User: The target is a DUF2171 domain-containing protein, or possibly one domain of it, and the binder is an antibody Fv.

Target sequence: MTTVNPSDIKEHASVIASDGTQVGKVDHLEGQDSIKLTRSDDENNEHHLIPLSWVSEVNGDQVMLNKTADEVHNQWTTL

Starting Fv: VH: EVQLVESGGGLVQPGGSLRLSCAASGFTFSDYSMNWVRQAPGKGLEWVSYINNNGLLIYYADSVKGRFTISRDNAKNSLYLQMNSLRAEDTAVYYCARVEKRIVGKTLAYGMDYWGQGTLVTVSS VL: DIVMTQSPLSLPVTPGEPASISCRSSQSLKSSDGHYFVDWYLQKPGQSPQLLIYLDSNRESGVPDRFSGSGSGTDFTLKISRVEAEDVGVYYCMQNSFLNTFGQGTRLEIK

Modelled complex:
Amino acid sequence: MTTVNPSDIKEHASVIASDGTQVGKVDHLEGQDSIKLTRSDDENNEHHLIPLSWVSEVNGDQVMLNKTADEVHNQWTTL
Amino acid sequence: EVQLVESGGGLVQPGGSLRLSCAASGFTFSDYSMNWVRQAPGKGLEWVSYINNNGLLIYYADSVKGRFTISRDNAKNSLYLQMNSLRAEDTAVYYCARVEKRIVGKTLAYGMDYWGQGTLVTVSS
Amino acid sequence: DIVMTQSPLSLPVTPGEPASISCRSSQSLKSSDGHYFVDWYLQKPGQSPQLLIYLDSNRESGVPDRFSGSGSGTDFTLKISRVEAEDVGVYYCMQNSFLNTFGQGTRLEIK
């Protein structure tokens, strides 16, 4: 298993679900184990929190998740 | 009762290595994140490293990054700190501390509710 | 890195009197839903640190209610309504908004 280095996670990085769908962009890390995503572009303009434990890989300006887009949308925290 | 017992401290020369252990008992170790925190003689507390419950999320203080490695063995209820390339400024009492995560609204708290007694590391010529 | 600055560094107090310890962060510690990532710890002489307050104002189990935490923005305060002899020690604030950073400590002494 590969550990994730949170210092590699950059502001504005694209957050990509395991199925290749972009689910958001990084706003900042929050606390010891969460990523706050930027506001959505839709009418609700909401921020969401996802656990760092969902991150499978950080590749440049992309943060890859171990969950599908549907799992992300069903399990993330809306702020 | 929750107990954390550090061991492995001692006297070591600069550039040397030392491995600290923290034995946990009285709770389900694999449910908790852990920190190492150190205190130089006569000085304040300094956070060293964090590891989450399954060992996949790890942070280091800049002062130890690249030299120290935190790890855990949940089957043995043990936390470790491998310290390499030791310097005089690493001289300190080293504590392990349990992180009790609590949900307050939509925020997680990360209070360190139980601490070990500490183990002294002295880096000296 | 987030810097935590405590004042005063030394605090002599007469027993029964109140005490107040301040901590200032170099950056906001506010969570997304309005809580603050600040803990307070006490290290009594010869002992390991113990948690007093988590998330700014929440008292840890077993901590007497004479201890309270508060703050907003970047300014945080630990108050002791009536200091007792057992309260002697060094008080640390700590932020855990990003990584972990302790203040330099405030030594509370009985005068």

Where is the site?

Model: Numbering sequentially along each chain, it centres on target L29 to D33, where a strand runs into a loop. Heavy CDR-H3 and light CDR-L1 and CDR-L3 gather there. Heavy CDR-H2 reaches both that loop and the target's N-terminus, while the target's C-terminal tail meets heavy K106 and light S32.

All structures and binding outcomes here are computed, with none measured experimentally. Each trial is compared with the template, the best design so far.

User: How does heavy K106V + light F98D alter recognition of the target?

Model: Predicted recognition is about the same, so the template stays. Heavy V106 lies against target T77 and L79 as lysine does, but lacks its hydrogen bond to the T78 backbone. Light D98 gives up phenylalanine's contact with target L29. Heavy Y50 gains a hydrogen bond to target D33, which may offset these losses.

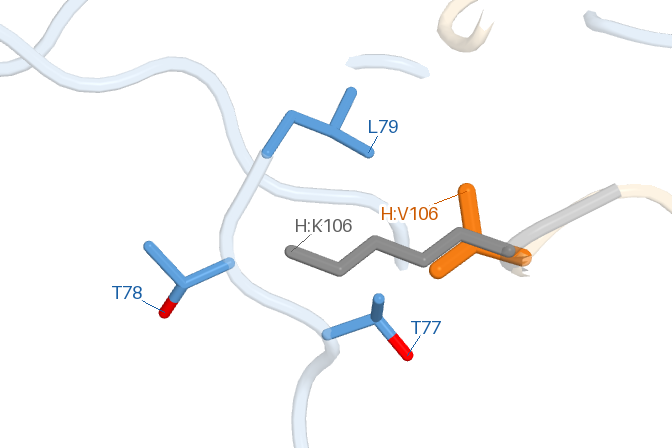
Heavy K106V beside target T77, T78 and L79, with the old side chain gray, the new one orange and target residues blue. Only one of the repeated predictions is pictured each time, with dashes for its possible hydrogen bonds; the discussion ignores those that don't recur across predictions.

User: True or false: light S31N would cost the binder some binding.

Model: True, binding is predicted to weaken. Light S31 only grazes target E30, and with asparagine the Fv cannot be placed reliably. So faint a starting contact does not explain the loss.

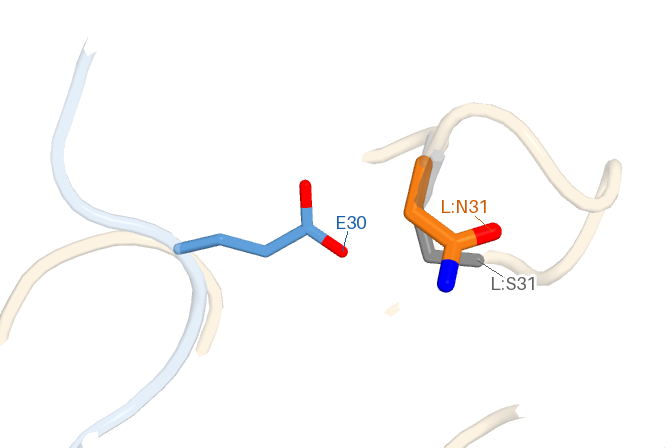
Light S31N near target E30, overlaid on the template's pose.

User: Tell me whether heavy Y59W gains or loses affinity.

Model: Neither; predicted affinity barely moves, and the template stays. Tryptophan keeps tyrosine's contact with target P6 and its hydrogen bond to the Q32 backbone, while trading packing against Q32 for L29. Heavy L56 loses its backbone bond to target V4. A larger ring seems to fit without net benefit.

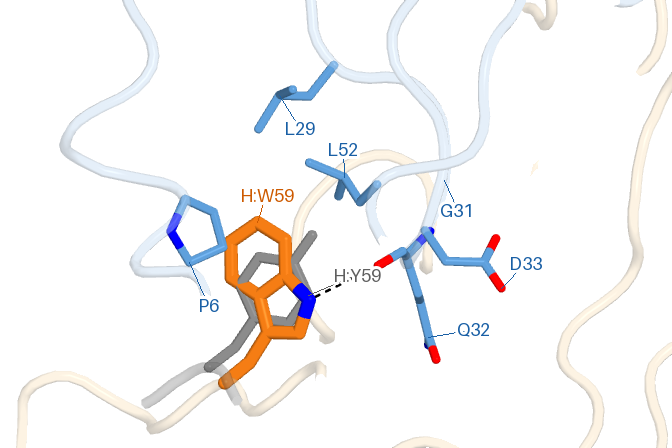
Heavy Y59W among target P6, L29 and Q32.

User: What does heavy Y110L + light S32N do to recognition?

Model: Predicted recognition worsens sharply, with no dependable pose. In the template, heavy Y110 covers target G31 to D33, hydrogen bonding to D33 and the Q32 backbone. Light S32 bonds to target E30 through both backbone and side chain, and touches L79. Either swap could disturb these polar contacts.

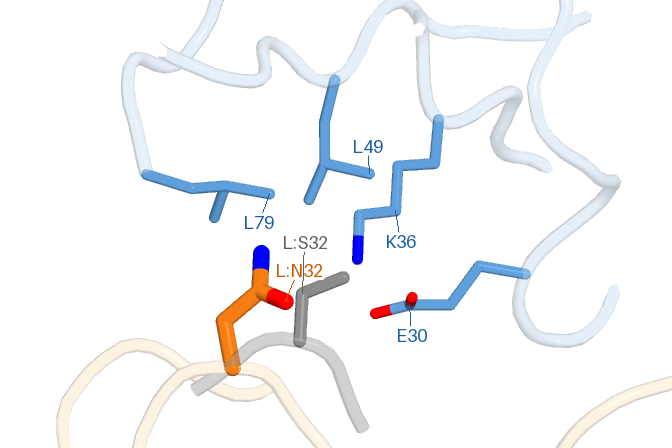
Light S32N near target E30 and L79, overlaid on the template's pose.

User: True or false: heavy L108I would weaken binding.

Model: False; it is predicted to gain binding and becomes the template. Leucine brushes target D33, and isoleucine brushes both D33 and S34, too little change to explain the gain. Isoleucine branches closer to the backbone, which might help settle CDR-H3.

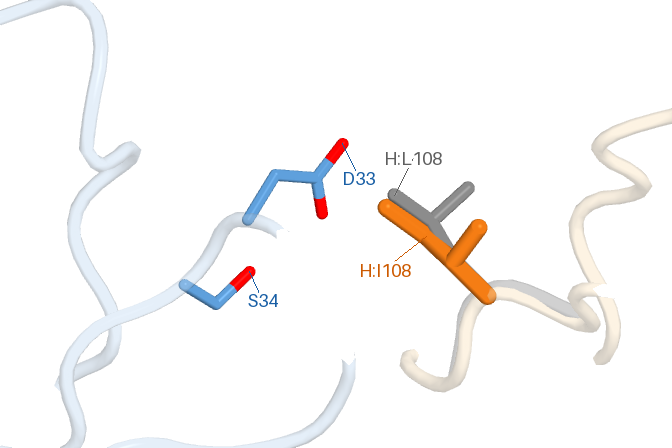
Heavy L108I beside target D33 and S34.

User: Does heavy Y59Q + light F37N gain or lose affinity?

Model: It loses a great deal of predicted affinity, and its placement is uncertain. In the template, heavy Y59 rests against target P6 and Q32, and light F37 against E30 and G31. Small amides offer less flat surface than rings, a plausible cause, though the swaps cannot be separated.

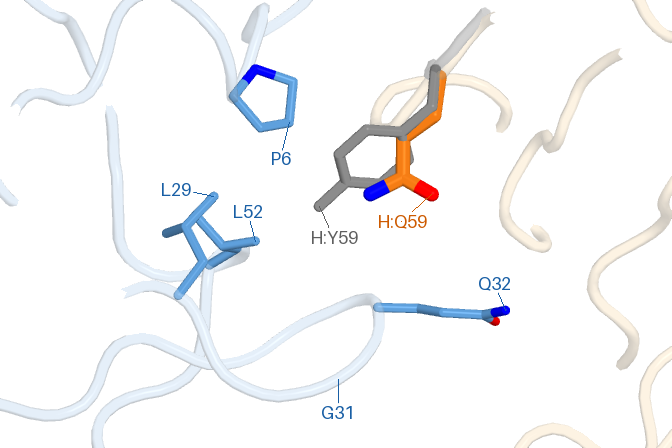
Heavy Y59Q near target P6 and Q32, overlaid on the template's pose.

User: How does light F37W + light N96Y change recognition?

Model: Recognition is predicted to worsen. Light W37 still covers target E30 and G31, while light Y96 skims Q32 and loses asparagine's faint touch on G31. Light S32 gains a hydrogen bond to target K36, but light S97 loses its backbone bond to G31. The added bulk may crowd this turn.

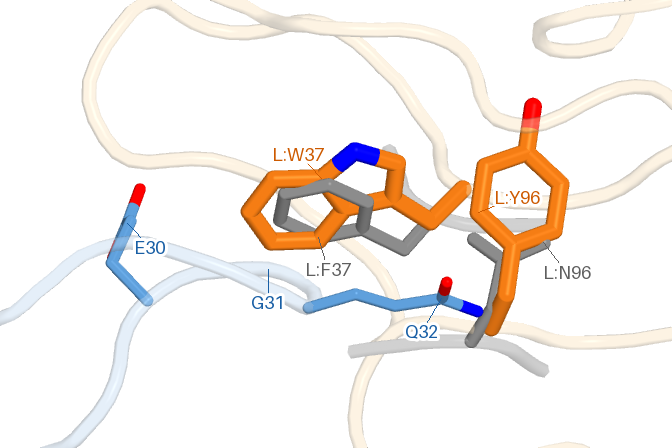
Light F37W + light N96Y around target E30, G31 and Q32.

User: True or false: heavy Y110T + light L99R would cost some binding.

Model: False; predicted binding improves, and both swaps enter the template. Heavy T110 touches only target Q32, giving up tyrosine's broad coverage and hydrogen bonds. Light R99 just reaches target S7 and Q32, where leucine has no lasting contact.

The neighbours adjust too. Heavy I58 gains a backbone bond to target V4, heavy L57 moves from P6 and D33 to V4, and heavy K101 nestles against D33, while heavy Y59 loses its bond to Q32. This reseating may explain the gain, but neither swap can be credited alone.

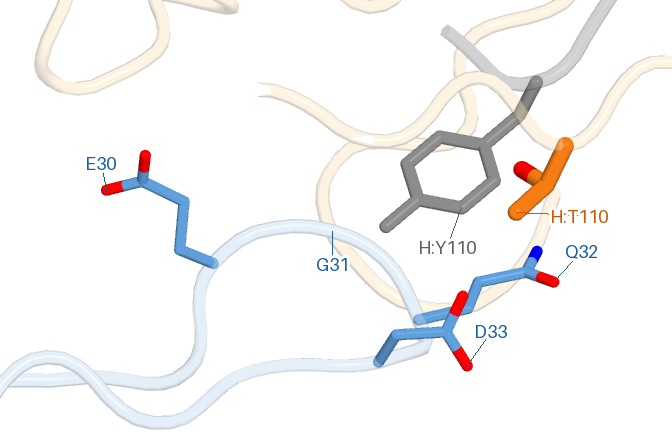
Heavy Y110T beside target G31, Q32 and D33.

User: Tell me whether heavy K106L + light S97D gains or loses affinity.

Model: It gains predicted affinity, and both swaps are carried forward. Heavy L106 stays against target T77 without lysine's bond to the T78 backbone. Light D97 keeps serine's backbone bond to target G31 and adds a side-chain bond to the same backbone. A carboxylate is a good acceptor for a backbone NH, so this may contribute, though the swaps come together.

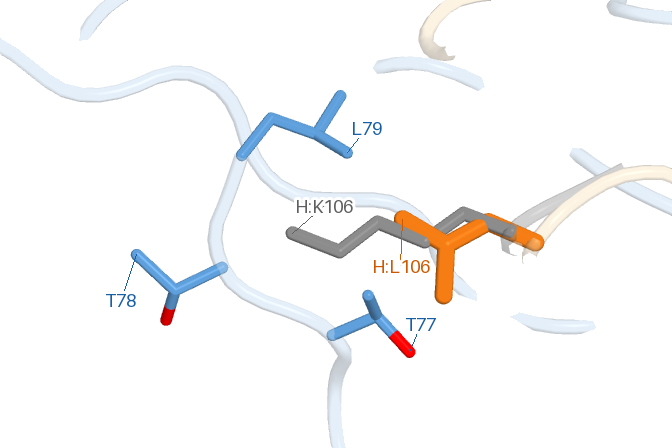
Heavy K106L beside target T77, T78 and L79.

User: How does heavy K101R + light S31N affect recognition?

Model: Predicted recognition worsens, and the pose shifts. Heavy R101 keeps the salt bridge to target D33 but not lysine's close packing. Light N31 goes beyond serine's faint contact, touching target H28 and bonding to E30. Despite some new contacts elsewhere, heavy L56 and L57 lose their hold on target M1 and V4, which may outweigh the gains.

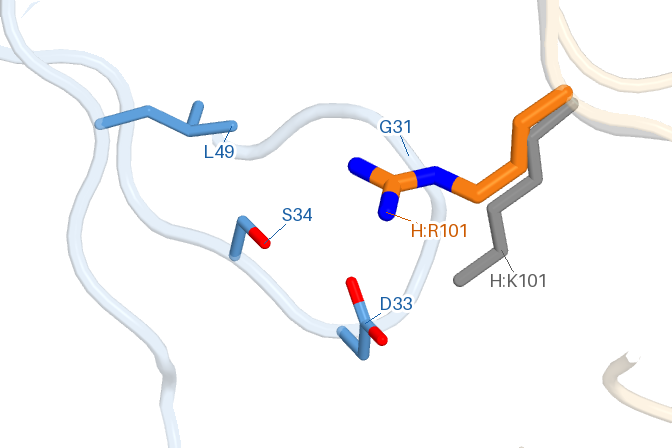
Heavy K101R near target D33 and S34, with the old binder overlaid on the new pose.

User: True or false: heavy Y50D + light F98M would reduce binding.

Model: True, the predicted loss is large, and no trustworthy pose emerges. In the template, heavy Y50 lies against target Q32, and light F98 against S7 and L29. Both rings go, and aspartate brings negative charge near target D33. Either change could be responsible.

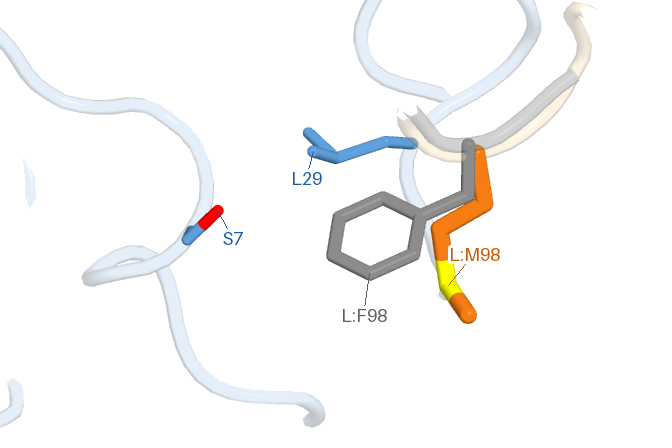
Light F98M near target S7 and L29, overlaid on the template's pose.

User: Does the heavy I58W variant gain or lose affinity?

Model: It loses heavily in the predictions. Tryptophan keeps isoleucine's contact with target T3 and the backbone bond to V4, and adds N5, while light F98 loses target S7. These changes hardly account for so large a drop; perhaps the bulky ring strains the fit along the N-terminus.

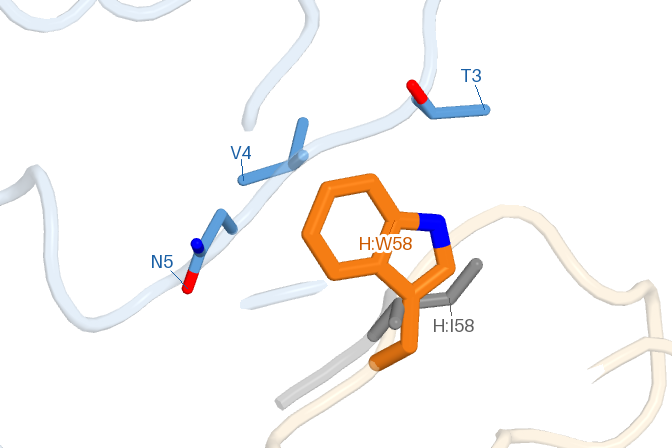
Heavy I58W along target T3, V4 and N5.

User: What happens to recognition with heavy I108L + light D97S?

Model: It is predicted to worsen greatly. Both swaps restore starting residues. Heavy L108 still lies against target D33, but light S97 lacks aspartate's side-chain bond to G31, and heavy K101 loses its packing against D33. Heavy Y50 and Y59 gain hydrogen bonds, apparently not enough to compensate. The result supports keeping the pair without apportioning the credit.

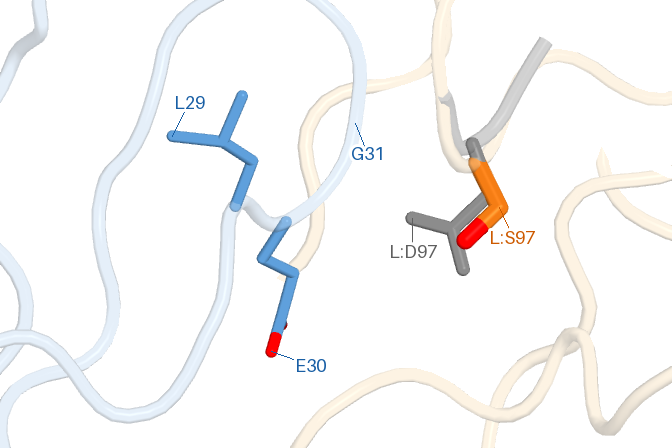
Light D97S beside target L29, E30 and G31.

User: True or false: heavy G55P + light N96R would cost binding.

Model: True, much predicted binding is lost. Proline drops glycine's faint contact with target T3, while light R96 grazes G31 and Q32 as asparagine does. Heavy Y59 regains target Q32, but heavy L56 loses M1, I58 its bond to V4, and K101 its packing against D33. Proline's rigid backbone may distort CDR-H2, although arginine could share the blame.

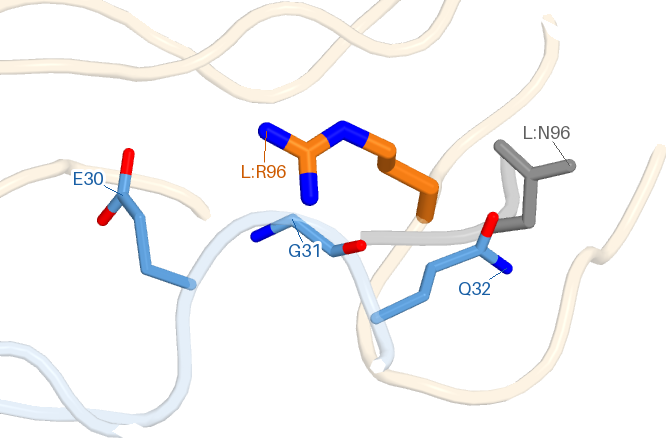
Light N96R near target E30, G31 and Q32.

User: Tell me whether heavy Y50L gains or loses affinity.

Model: Predicted affinity falls steeply. Tyrosine sits firmly against target Q32, which leucine scarcely reaches. Heavy I58 also loses target T3, and heavy L106 loses T77. Since this is a single swap, it suggests that the tyrosine helps seat the wider interface.

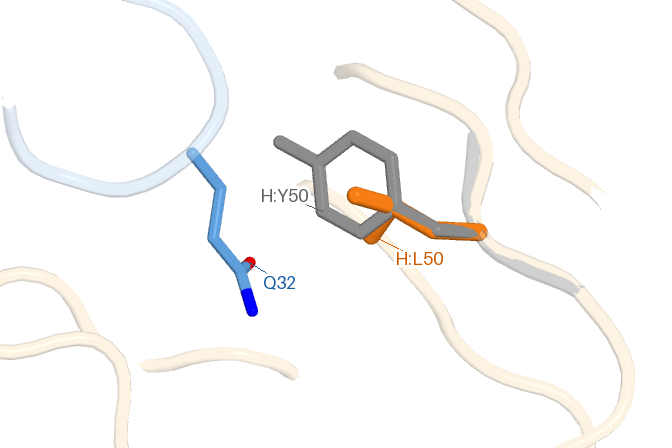
Heavy Y50L beside target Q32, with the old binder overlaid on the new pose.

User: How does heavy L57P + heavy L106E alter recognition?

Model: Predicted recognition is far poorer, with the pose left in doubt. In the template, heavy L57 makes hydrophobic contact with target V4 and L52, and heavy L106 meets T77. Proline could bend CDR-H2, and glutamate adds negative charge against an acidic target, but their effects are not separable.

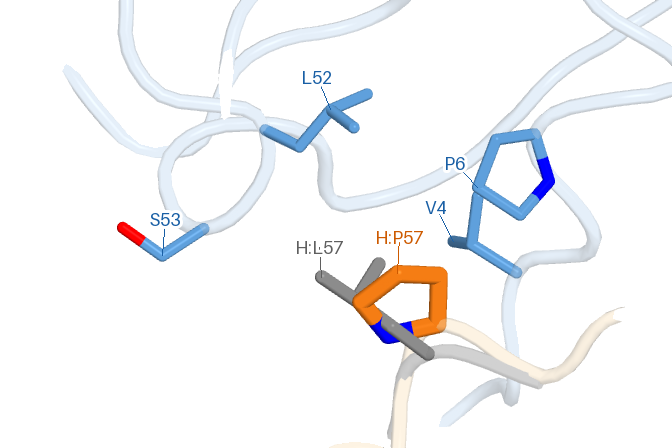
Heavy L57P near target V4 and L52, overlaid on the template's pose.

User: True or false: heavy Y50T + light D97T would weaken binding.

Model: True, and the predicted loss is large. Heavy T50 keeps only a trace of tyrosine's contact with target Q32. Light T97 loses aspartate's bonds to G31, and light R99 loses a backbone bond to Q32. Small gains at heavy Y59 and light F98 accompany this, but the grip on the central loop appears to loosen from both chains.

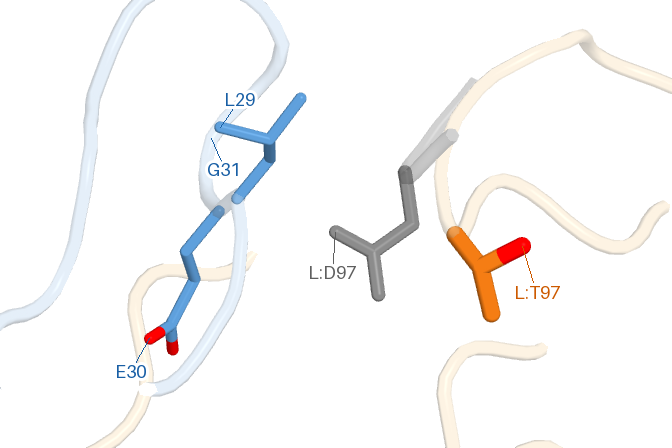
Light D97T beside target L29, E30 and G31.

User: Does heavy Y59F gain or lose affinity?

Model: Neither; predicted affinity is about the same, so tyrosine stays. Phenylalanine keeps the contact with target P6 and adds L29. Tyrosine makes no hydrogen bond to the target in this template, which probably explains why its hydroxyl is dispensable.

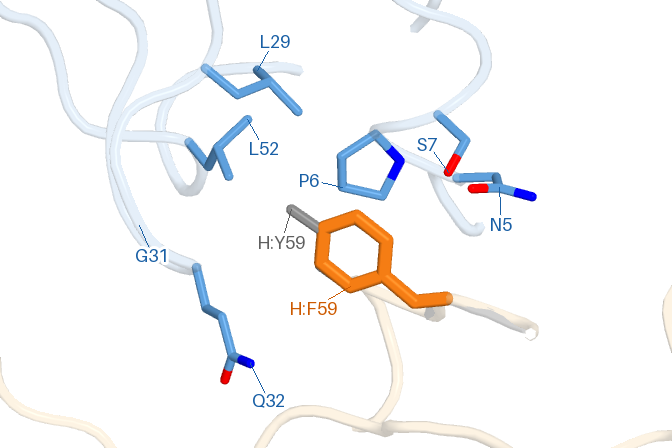
Heavy Y59F among target P6, L29 and Q32.

User: Which design is best overall?

Model: The one carrying heavy K106L + heavy L108I + heavy Y110T + light S97D + light L99R. It is predicted to bind far better than the start, with a confidently modelled interface.

Final Fv: VH: EVQLVESGGGLVQPGGSLRLSCAASGFTFSDYSMNWVRQAPGKGLEWVSYINNNGLLIYYADSVKGRFTISRDNAKNSLYLQMNSLRAEDTAVYYCARVEKRIVGLTIATGMDYWGQGTLVTVSS VL: DIVMTQSPLSLPVTPGEPASISCRSSQSLKSSDGHYFVDWYLQKPGQSPQLLIYLDSNRESGVPDRFSGSGSGTDFTLKISRVEAEDVGVYYCMQNDFRNTFGQGTRLEIK

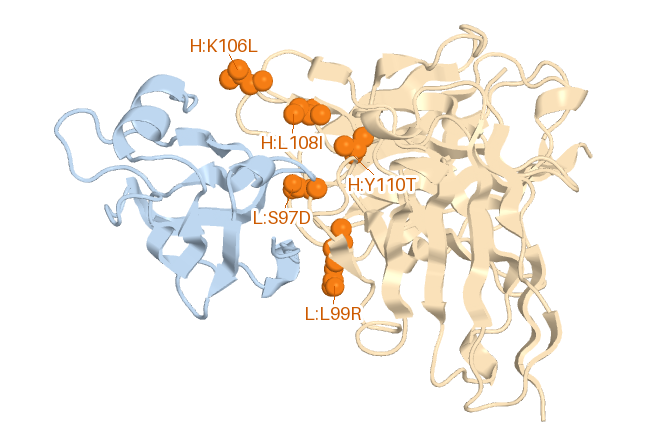
The final complex, with the target pale blue, the binder pale orange and side chains that differ from the start as orange spheres.

User: What does this target want from a binder?

Model: The predictions favor a close grip on target E30 to D33. That means tyrosine at heavy 50 against Q32, lysine at heavy 101 and isoleucine at heavy 108 by D33, and serine at light 32 and phenylalanine at light 37 by E30. Aspartate at light 97 bonds to G31, and threonine at heavy 110 with arginine at light 99 suits Q32, though these choices rest on paired swaps.

Along the target's N-terminus, they favor aliphatic side chains at heavy 56 to 58, keeping the backbone bonds to V4, and an aromatic ring at heavy 59 over P6. Heavy 106 does not seem to need a charge, and leucine serves against T77.

They argue against leucine at heavy 50, tryptophan at heavy 58 and asparagine at light 31. Less certainly, since the evidence comes from pairs, they disfavor other small residues at heavy 50, proline in CDR-H2 and bulky residues at light 96.